Mutations at a nanobody interface with a tRNA modification enzyme subdomain

A single phenylalanine is the only aromatic residue in the target site, a mostly helical surface that also presents leucines, a methionine and several arginines. The target is a protein from Candidatus Acetothermia bacterium containing the C-terminal subdomain of the tRNA uridine 5-carboxymethylaminomethyl modification enzyme, and the binder is a nanobody (VHH). Structures and outcomes are all computed, not measured, and reflect how a structure prediction model rates each interface.

Target sequence: MRSEAEIEAKYAGYLAQQERAIKRLRRLEELAIPKDIDYTMFSSLSVEGRELLSRVRPRSFGQATRIPGVSQADLSMFAIYLRR

Starting nanobody: QVQLVETGGGLVQAGGSLRLSCAASGRTSSIKIMAWFRQAPGTEREFVALIVKNGLSDYADSVKGRFVISRDNDKNMAYLQMNSLKSEDTAIYYCGALNELYFLLLYEENGYDYWGQGTQVTVSS

Computed backbone of the complex, before any changes:
Amino acid sequence: MRSEAEIEAKYAGYLAQQERAIKRLRRLEELAIPKDIDYTMFSSLSVEGRELLSRVRPRSFGQATRIPGVSQADLSMFAIYLRR
Amino acid sequence: QVQLVETGGGLVQAGGSLRLSCAASGRTSSIKIMAWFRQAPGTEREFVALIVKNGLSDYADSVKGRFVISRDNDKNMAYLQMNSLKSEDTAIYYCGALNELYFLLLYEENGYDYWGQGTQVTVSS
Repeated sequence: MRSEAEIEAKYAGYLAQQERAIKRLRRLEELAIPKDIDYTMFSSLSVEGRELLSRVRPRSFGQATRIPGVSQADLSMFAIYLRR
Repeated sequence: QVQLVETGGGLVQAGGSLRLSCAASGRTSSIKIMAWFRQAPGTEREFVALIVKNGLSDYADSVKGRFVISRDNDKNMAYLQMNSLKSEDTAIYYCGALNELYFLLLYEENGYDYWGQGTQVTVSS
């Protein structure tokens, strides 16, 4: 099982070379989060992720990625939800 | 560890439909996401659709509204229903499986741990 740091290191070089991936990252970071979003409805997020997101109430996905303690798994599920 | 096998490709006229199937075997309990990517000659493998174990799904903009991804967790199957096919949908379609989640990698071929051999879809005009 790879750690989050190992996954990030493995793919950093790929992302630097891929204009499409860079544009996708920018679009993801700019996704707006509704002000009145109800995080208790997200069974796909961990309990800890829901609590942190509810407390901080980020306004964009980019802000959510910077919250200490929100896991990559939580961020992945949240990104899929926001992008649908 | 995990083997993926695609079926259902073939030749179809524009406007037609095809259903692709992907069978997973081996250590399938660790699979969190199954996805379809495609590759046309001279291009990189590009994201088409993904589906999470809980049924949450997403699509590339170019196929949204025309393609439907689904999965049967009990049979370890993923499906891609392709409707209103266009000539630009012509490609080899690959099934991928992803065990570990990182949001930057969900839509990139390099993020997927396992791949099938691919199945050709050809859309004639």

Numbering runs sequentially along each chain, not by an antibody scheme. In the starting model, CDR3 meets the target's Phe61, Leu25 and the stretch from Gln72 to Arg83. CDR2 lies against the target's Met77, Ile80, Arg83 and Arg84, and framework Glu44 forms a salt bridge with target Arg20. Each trial mutates the template, the best design so far, and is compared with it.

Trial 1. The mutation p.Glu108Gln neutralizes a CDR3 glutamate that rests against target Arg24 and forms a salt bridge with it. The variant ranks about level with the template, which is kept. Gln108 only grazes Arg24, while the nanobody's Tyr107 gains contact with target Leu28. The salt bridge seems dispensable, perhaps because exposed ion pairs compete with water.

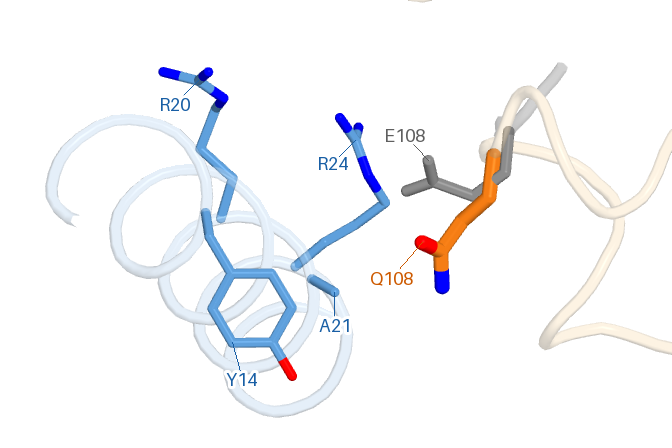
Close-up of p.Glu108Gln near target Arg20, Ala21 and Arg24, with the old side chain gray, the new one orange and target residues blue. Each close-up shows one of several predicted models, with close polar atoms joined by dashes; the description keeps to bonds found in a majority of the models.

Trial 2. This trial combines p.Asp58Glu, p.Glu100Ile and p.Leu106Trp. CDR2 Asp58 forms a salt bridge with target Arg83. In CDR3, Glu100 has no lasting contact, and Leu106 lies against target Ser76 and Ile80. Computed binding goes down sharply, and the mutations are dropped. The variant cannot be placed reliably on the target. Tryptophan may be too bulky at 106, but the three effects cannot be separated.

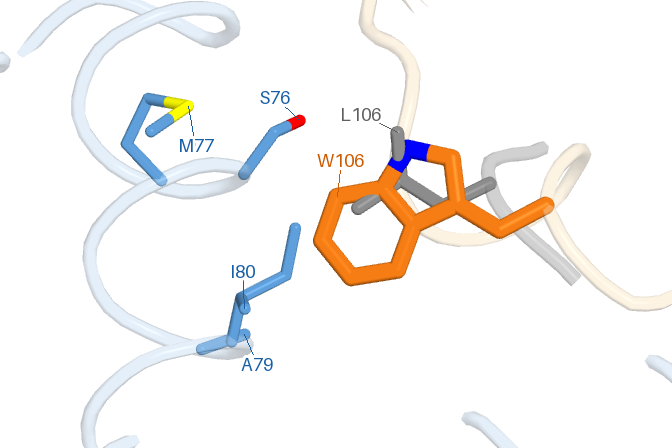
Close-up of p.Leu106Trp with target Ser76, Met77, Ala79 and Ile80.

Trial 3. In CDR3, p.Leu105Asn replaces a leucine that makes no consistent contact with the target. The variant ranks lower and is set aside. Asn105 makes none either, but the nanobody's Tyr102 loses its contact with target Gln72 and its backbone hydrogen bond to Ser76. Leu105 may help hold the loop in shape.

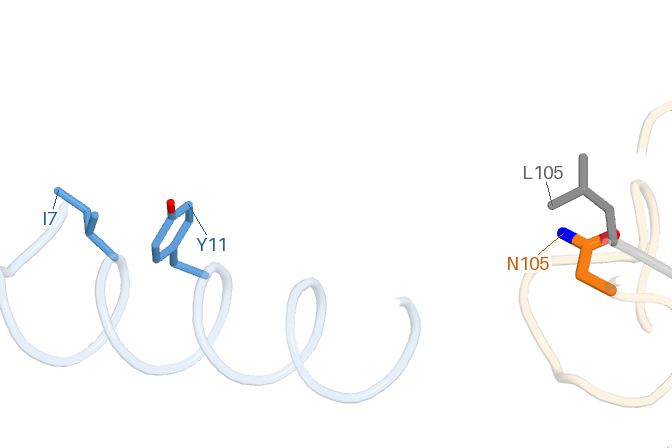
Close-up of p.Leu105Asn with target Ile7 and Tyr11.

Trial 4. The mutations are p.Leu50Ile, p.Glu100Asp and p.Leu101Gln. CDR2 Leu50 touches target Ile80, Glu100 has no regular partner, and CDR3 Leu101 covers target Ala73, Ser76 and Met77. The result is a predicted loss, so the template stays. Ile50 and Gln101 make only glancing contacts, and the nanobody's Phe103 leaves target Thr65, although its Asp58 reaches Arg84. Looser hydrophobic packing is a plausible cause, with no single mutation implicated.

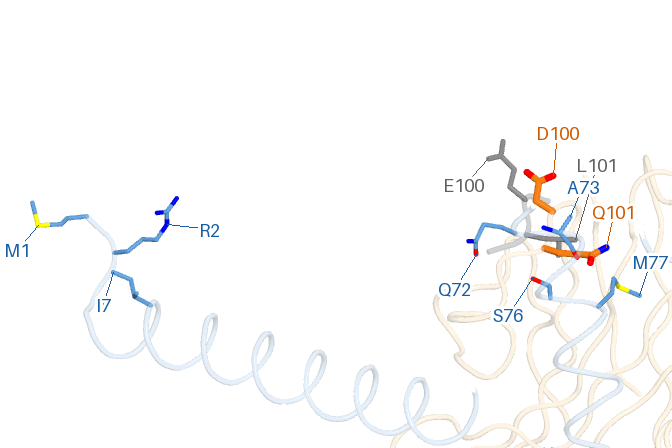
Close-up of p.Leu101Gln and p.Glu100Asp with target Arg2, Gln72, Ala73, Ser76 and Met77.

Trial 5. The mutation p.Tyr107Ser removes a CDR3 ring that lies against target Arg24 and Arg83. This variant scores far below the template and is discarded. Its model gives no dependable binding position. Serine probably cannot replace the broad surface that tyrosine offers the long arginine side chains.

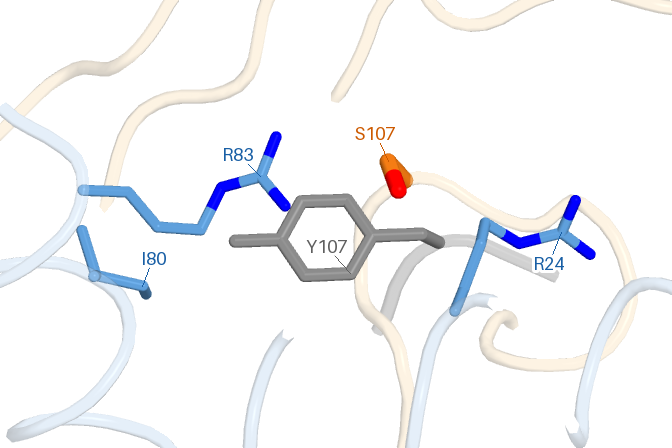
Close-up of p.Tyr107Ser with target Arg24, Ile80 and Arg83.

Trial 6. Here p.Leu56Gln, p.Leu101Gln and p.Tyr102Pro are made together. CDR2 Leu56 contacts target Ile80 and Arg84, and Leu101 contacts Ala73, Ser76 and Met77. Tyr102 touches target Gln72 and hydrogen-bonds to Ser76 through its backbone. The combination ranks worse and is not kept. Its placement is uncertain. Two greasy side chains become polar, and proline restricts the backbone and lacks an amide hydrogen, so any of the three could contribute.

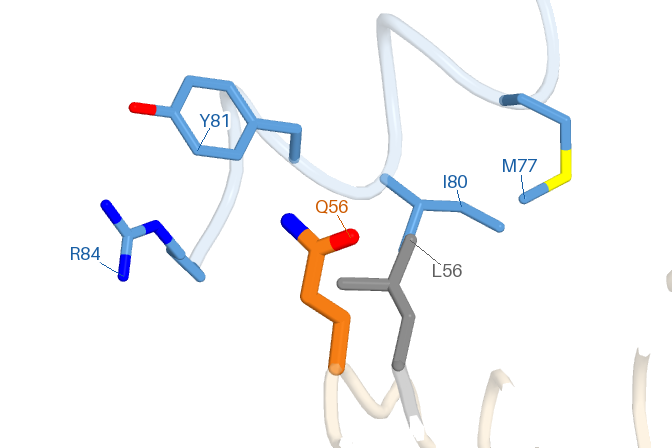
Close-up of p.Leu56Gln with target Met77, Ile80, Tyr81 and Arg84.

Trial 7. The mutation p.Asp113Ser removes a negative charge from a CDR3 position with no persistent target contact. Computed binding goes up by a large margin, and the variant becomes the template. Ser113 also lacks a partner. The nanobody's Phe103 gains a backbone hydrogen bond to target Gln72, while Tyr102 loses its bond to Ser76. That exchange hardly explains so large a change, which may come indirectly from loop shape or charge.

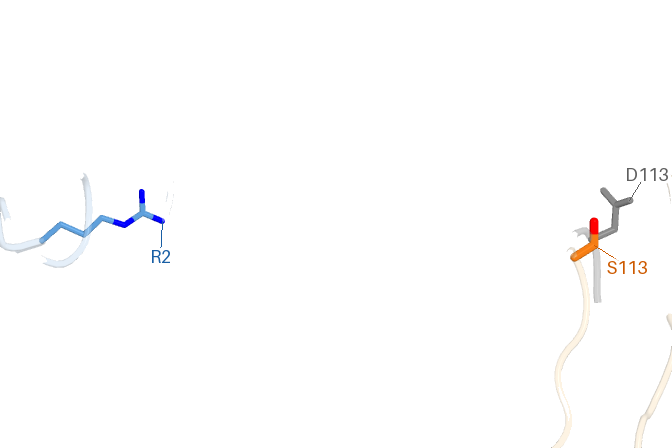
Close-up of p.Asp113Ser with target Arg2.

Trial 8. With p.Tyr102Ser, a small hydroxyl side chain replaces the CDR3 ring that touches target Gln72. The ranking is essentially unchanged, and the template is retained. Ser102 hydrogen-bonds to Gln72 and, through its backbone, to Ser76. The nanobody's Glu44 and Tyr107 gain contacts with target Gln17 and Arg24, respectively. Polar bonds appear able to substitute for the ring here.

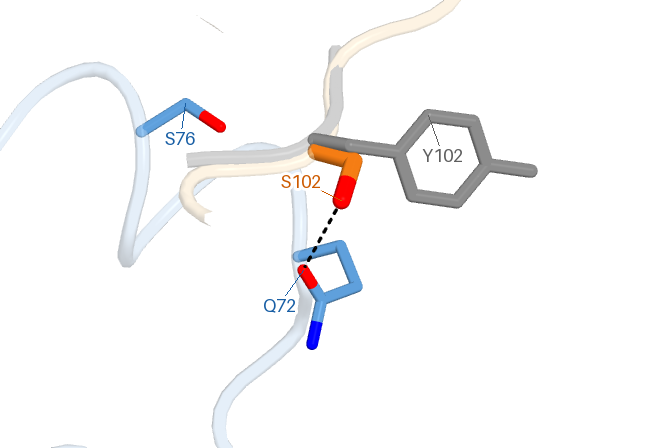
Close-up of p.Tyr102Ser with target Gln72 and Ser76.

Trial 9. In CDR2, p.Ser57Pro replaces a serine that only brushes target Ile80 and Arg84. The predicted loss is large, and the template stands. Pro57 brushes Ile80 alone, and the nanobody's Tyr107 takes over from Glu108 in packing against target Arg24. These small shifts do not account for the outcome.

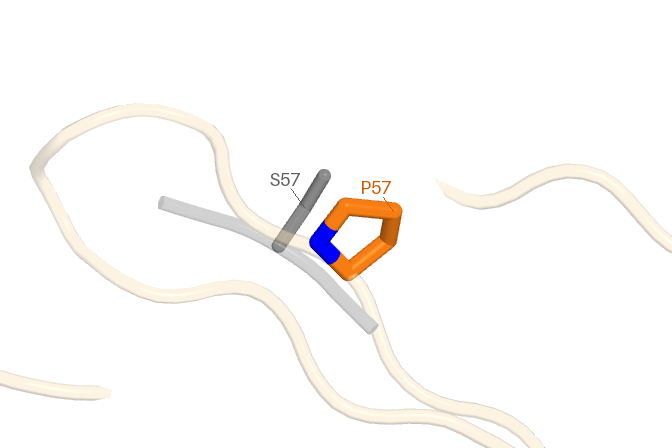
Close-up of p.Ser57Pro, with no target residue near enough to be drawn.

Trial 10. This trial joins p.Lys32Gln, p.Ser57Pro and p.Phe103Trp. CDR1 Lys32 has no stable contact, and Ser57 skims target Ile80 and Arg84. CDR3 Phe103 sits among target Leu28, Phe61, Thr65, Gln72, Leu75 and Ser76, with backbone hydrogen bonds to Gln72 and Ser76. The variant ranks higher, and all three mutations enter the template. Trp103 extends to Leu25 and Glu29, no longer packs against Gln72 or Ser76, and keeps only the Ser76 bond. The nanobody's Asn54 and Tyr107 gain hydrogen bonds to target Ser44 and Arg83, respectively, while Glu108 packs less against Arg24. Better filling of the hydrophobic pocket is a reasonable inference, but the tryptophan is not tested alone. The cost of proline in trial 9 is either offset or dependent on context.

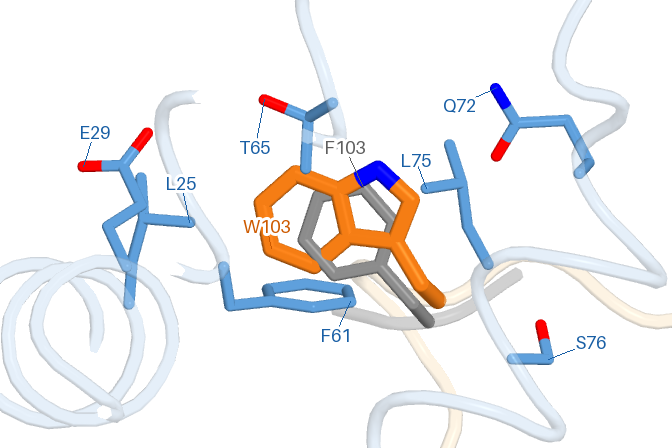
Close-up of p.Phe103Trp with target Leu25, Glu29, Phe61, Thr65 and Leu75.

Trial 11. The mutations p.Leu101Ser, p.Tyr102Ile and p.Tyr107Arg all fall in CDR3. Leu101 covers target Ala73, Ser76 and Met77, and Tyr102 touches Gln72. Tyr107 lies against target Leu28 and Arg83 and hydrogen-bonds to the latter. The variant ranks much worse and is rejected. No trustworthy arrangement of the complex emerges. Lost packing at 101 and a positive charge beside Arg83 are both possible causes.

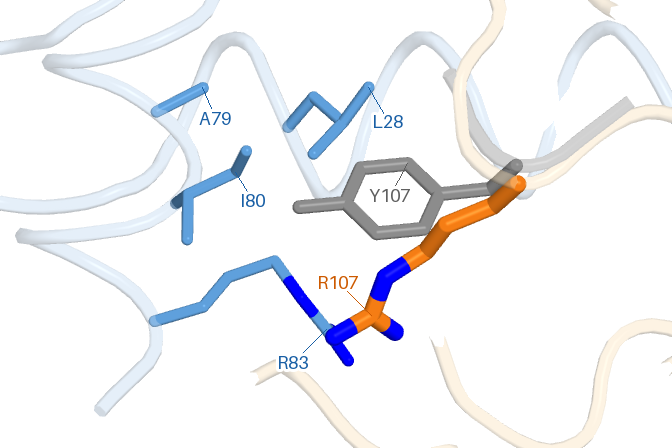
Close-up of p.Tyr107Arg with target Leu28, Ala79, Ile80 and Arg83, the variant being laid onto the earlier design's pose.

Trial 12. The mutation p.Leu104Glu puts a charge on a CDR3 residue that touches target Leu25. It yields a predicted gain and is carried forward. Glu104 still touches Leu25, and the nanobody's Trp103 gains a backbone hydrogen bond to target Gln72. Glutamate may keep the contact through its methylene groups while its carboxylate faces water, though no new salt bridge explains the gain.

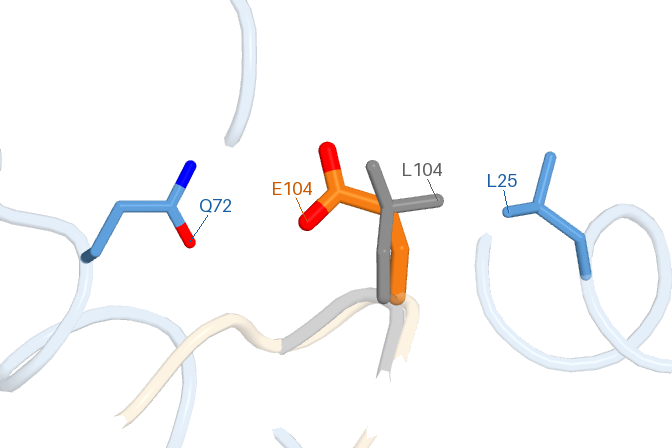
Close-up of p.Leu104Glu with target Leu25 and Gln72.

Trial 13. Here p.Tyr102Asn, p.Glu104Leu and p.Tyr107Trp are combined. Tyr102 touches target Gln72, Glu104 touches Leu25, and Tyr107 contacts Leu28 and hydrogen-bonds to Arg83. The variant scores below the template, which remains. Asn102 makes a backbone hydrogen bond to target Ser76, and Leu104 only skims Leu25. Trp107 spreads over target Arg24, Leu28, Ile80 and Arg83 without the hydrogen bond. Also lost are the nanobody's Glu44 salt bridge to Arg24, Leu50 contact with Ile80 and Lys64 hydrogen bond to the Arg83 backbone. The larger ring may displace its neighbors, but undoing trial 12 could also explain the result.

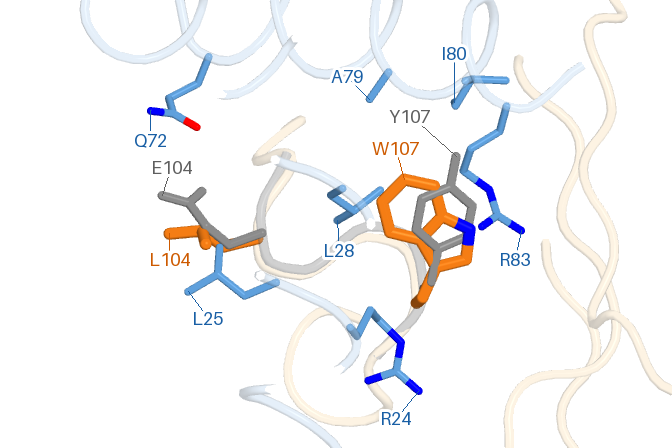
Close-up of p.Tyr107Trp and p.Glu104Leu with target Arg24, Leu25, Leu28, Ile80 and Arg83.

Trial 14. The mutation p.Leu101Tyr enlarges the CDR3 side chain lying over target Ala73, Ser76 and Met77. Computed binding holds about steady, so the leucine stays. Tyr101 keeps those contacts and adds target Gln72, and framework Lys64 no longer sits close to the like charge of target Arg83. The position seems to accommodate extra bulk without rewarding it.

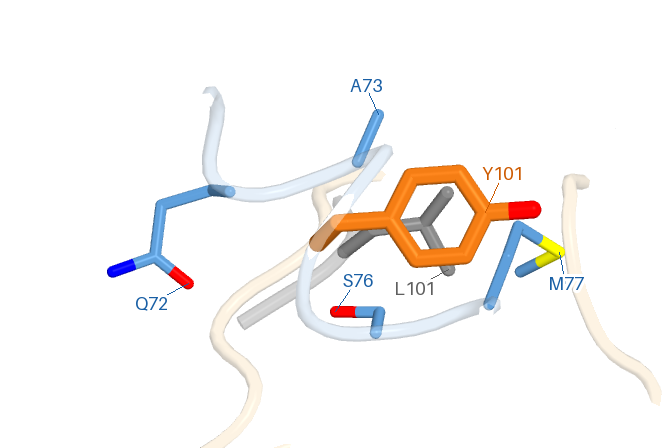
Close-up of p.Leu101Tyr with target Gln72, Ala73, Ser76 and Met77.

Trial 15. With p.Leu101Val, the same side chain over target Ala73, Ser76 and Met77 becomes shorter and branched nearer the backbone. The variant ranks lower and is not adopted. Val101 reaches only Ser76, which the nanobody's Trp103 now also touches. Since leucine and tyrosine both reach Ala73 and Met77, length probably matters along with hydrophobicity.

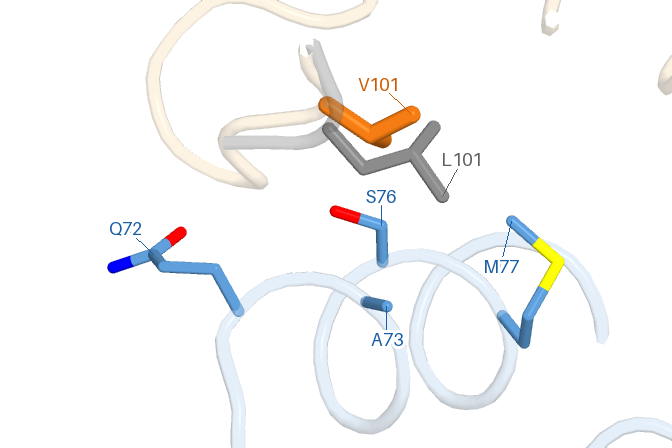
Close-up of p.Leu101Val with target Gln72, Ala73, Ser76 and Met77.

Trial 16. The mutation p.Trp103His changes the CDR3 ring held among target Leu25, Leu28, Glu29, Phe61, Thr65 and Leu75. Computed binding goes down steeply, and tryptophan is retained. The model finds no convincing position for the variant. Histidine is aromatic, but probably too small and polar for this largely hydrophobic pocket.

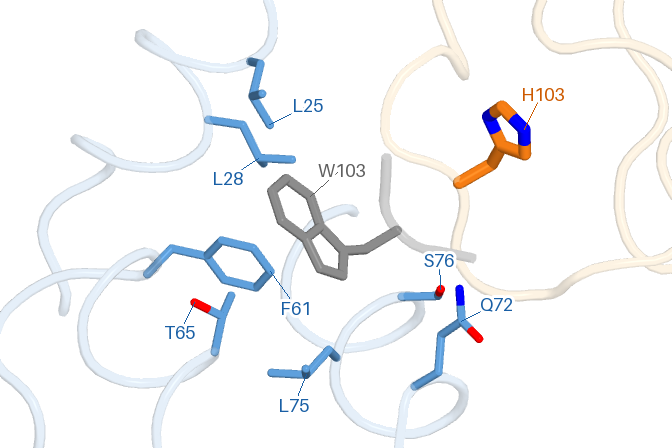
Close-up of p.Trp103His with target Leu25, Leu28, Phe61, Thr65 and Leu75.

Trial 17. On its own, p.Tyr102Asn replaces the CDR3 ring that touches target Gln72. The variant scores on a par with the template, which is unchanged. Asn102 trades that contact for a backbone hydrogen bond to target Ser76. As with serine, the ring appears optional, which points to the other two mutations for the loss in trial 13.

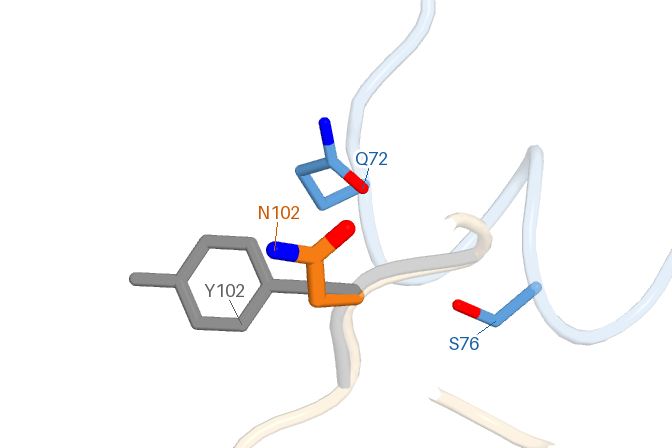
Close-up of p.Tyr102Asn with target Gln72 and Ser76.

Trial 18. The mutation p.Trp103Val puts a small aliphatic side chain in the pocket around target Phe61, where the tryptophan also reaches Leu25, Leu28, Glu29, Thr65 and Leu75. A large predicted loss follows, and the template stays. Val103 keeps the backbone hydrogen bonds to target Gln72 and Ser76 but packs against only Phe61, Leu75 and Ser76. The nanobody's Leu50 leaves target Ile80, while Glu108 settles against Arg24. Backbone bonds apparently cannot compensate for an underfilled pocket.

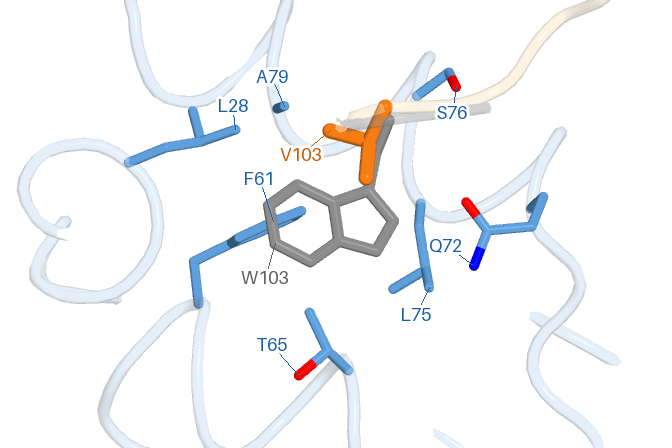
Close-up of p.Trp103Val with target Leu28, Phe61, Thr65, Leu75 and Ser76.

Trial 19. In CDR3, p.Tyr107His replaces the ring that lies against target Leu28 and Arg83 and hydrogen-bonds to the arginine. The variant ranks far lower and is discarded. Its position on the target is unresolved. Histidine, like serine, probably lacks the reach and nonpolar surface of tyrosine.

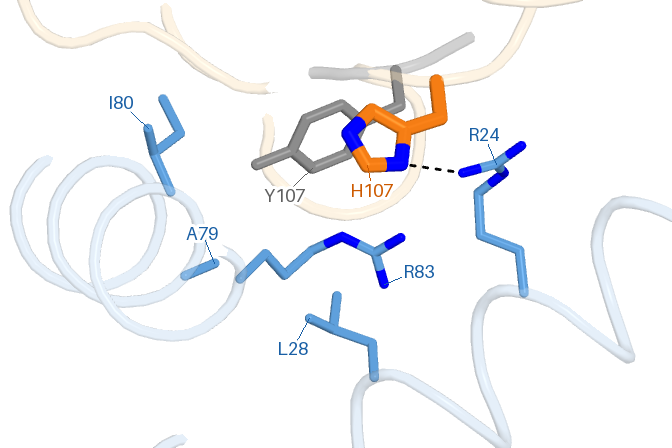
Close-up of p.Tyr107His with target Arg24, Leu28, Ile80 and Arg83.

The best design overall comes from trial 12 and carries p.Lys32Gln, p.Ser57Pro, p.Phe103Trp, p.Leu104Glu and p.Asp113Ser. It ranks far higher than the starting nanobody, and its interface is predicted with confidence.

Final nanobody: QVQLVETGGGLVQAGGSLRLSCAASGRTSSIQIMAWFRQAPGTEREFVALIVKNGLPDYADSVKGRFVISRDNDKNMAYLQMNSLKSEDTAIYYCGALNELYWELLYEENGYSYWGQGTQVTVSS

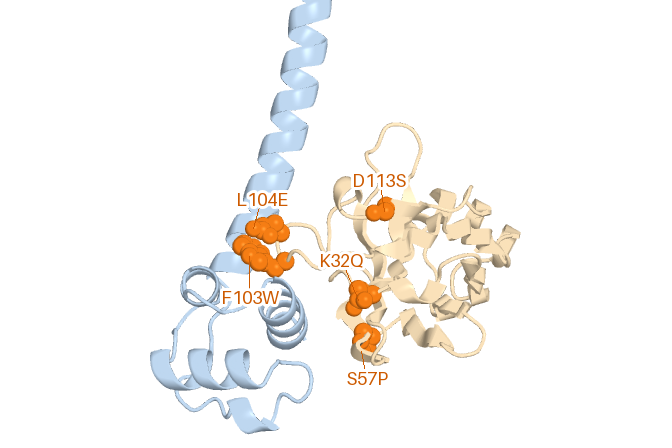
The whole final complex, with the target pale blue, the nanobody pale orange and side chains that differ from the start as orange spheres.

The predictions favor a binder anchored by a large, mostly nonpolar aromatic residue at position 103, tryptophan in the best design, filling the pocket of target Leu25, Leu28, Phe61, Thr65 and Leu75. They also favor tyrosine at 107 against target Leu28 and Arg83, and a side chain at 101, leucine or tyrosine, long enough to reach target Met77. The nanobody's Leu50, Val52, Leu56 and Leu106 cover target Met77 and Ile80, and its Glu44, Asp58 and Glu108 pair with target arginines. Of these supporting residues only Glu108 is tested alone, and its charge appears optional.

Position 102 tolerates small polar residues, and glutamate is preferred to leucine at 104. Away from direct contact, the models prefer leucine to asparagine at 105 and, strongly, serine to aspartate at 113. They disfavor histidine or valine at 103, serine or histidine at 107, valine at 101, and proline at 57 when it is introduced alone.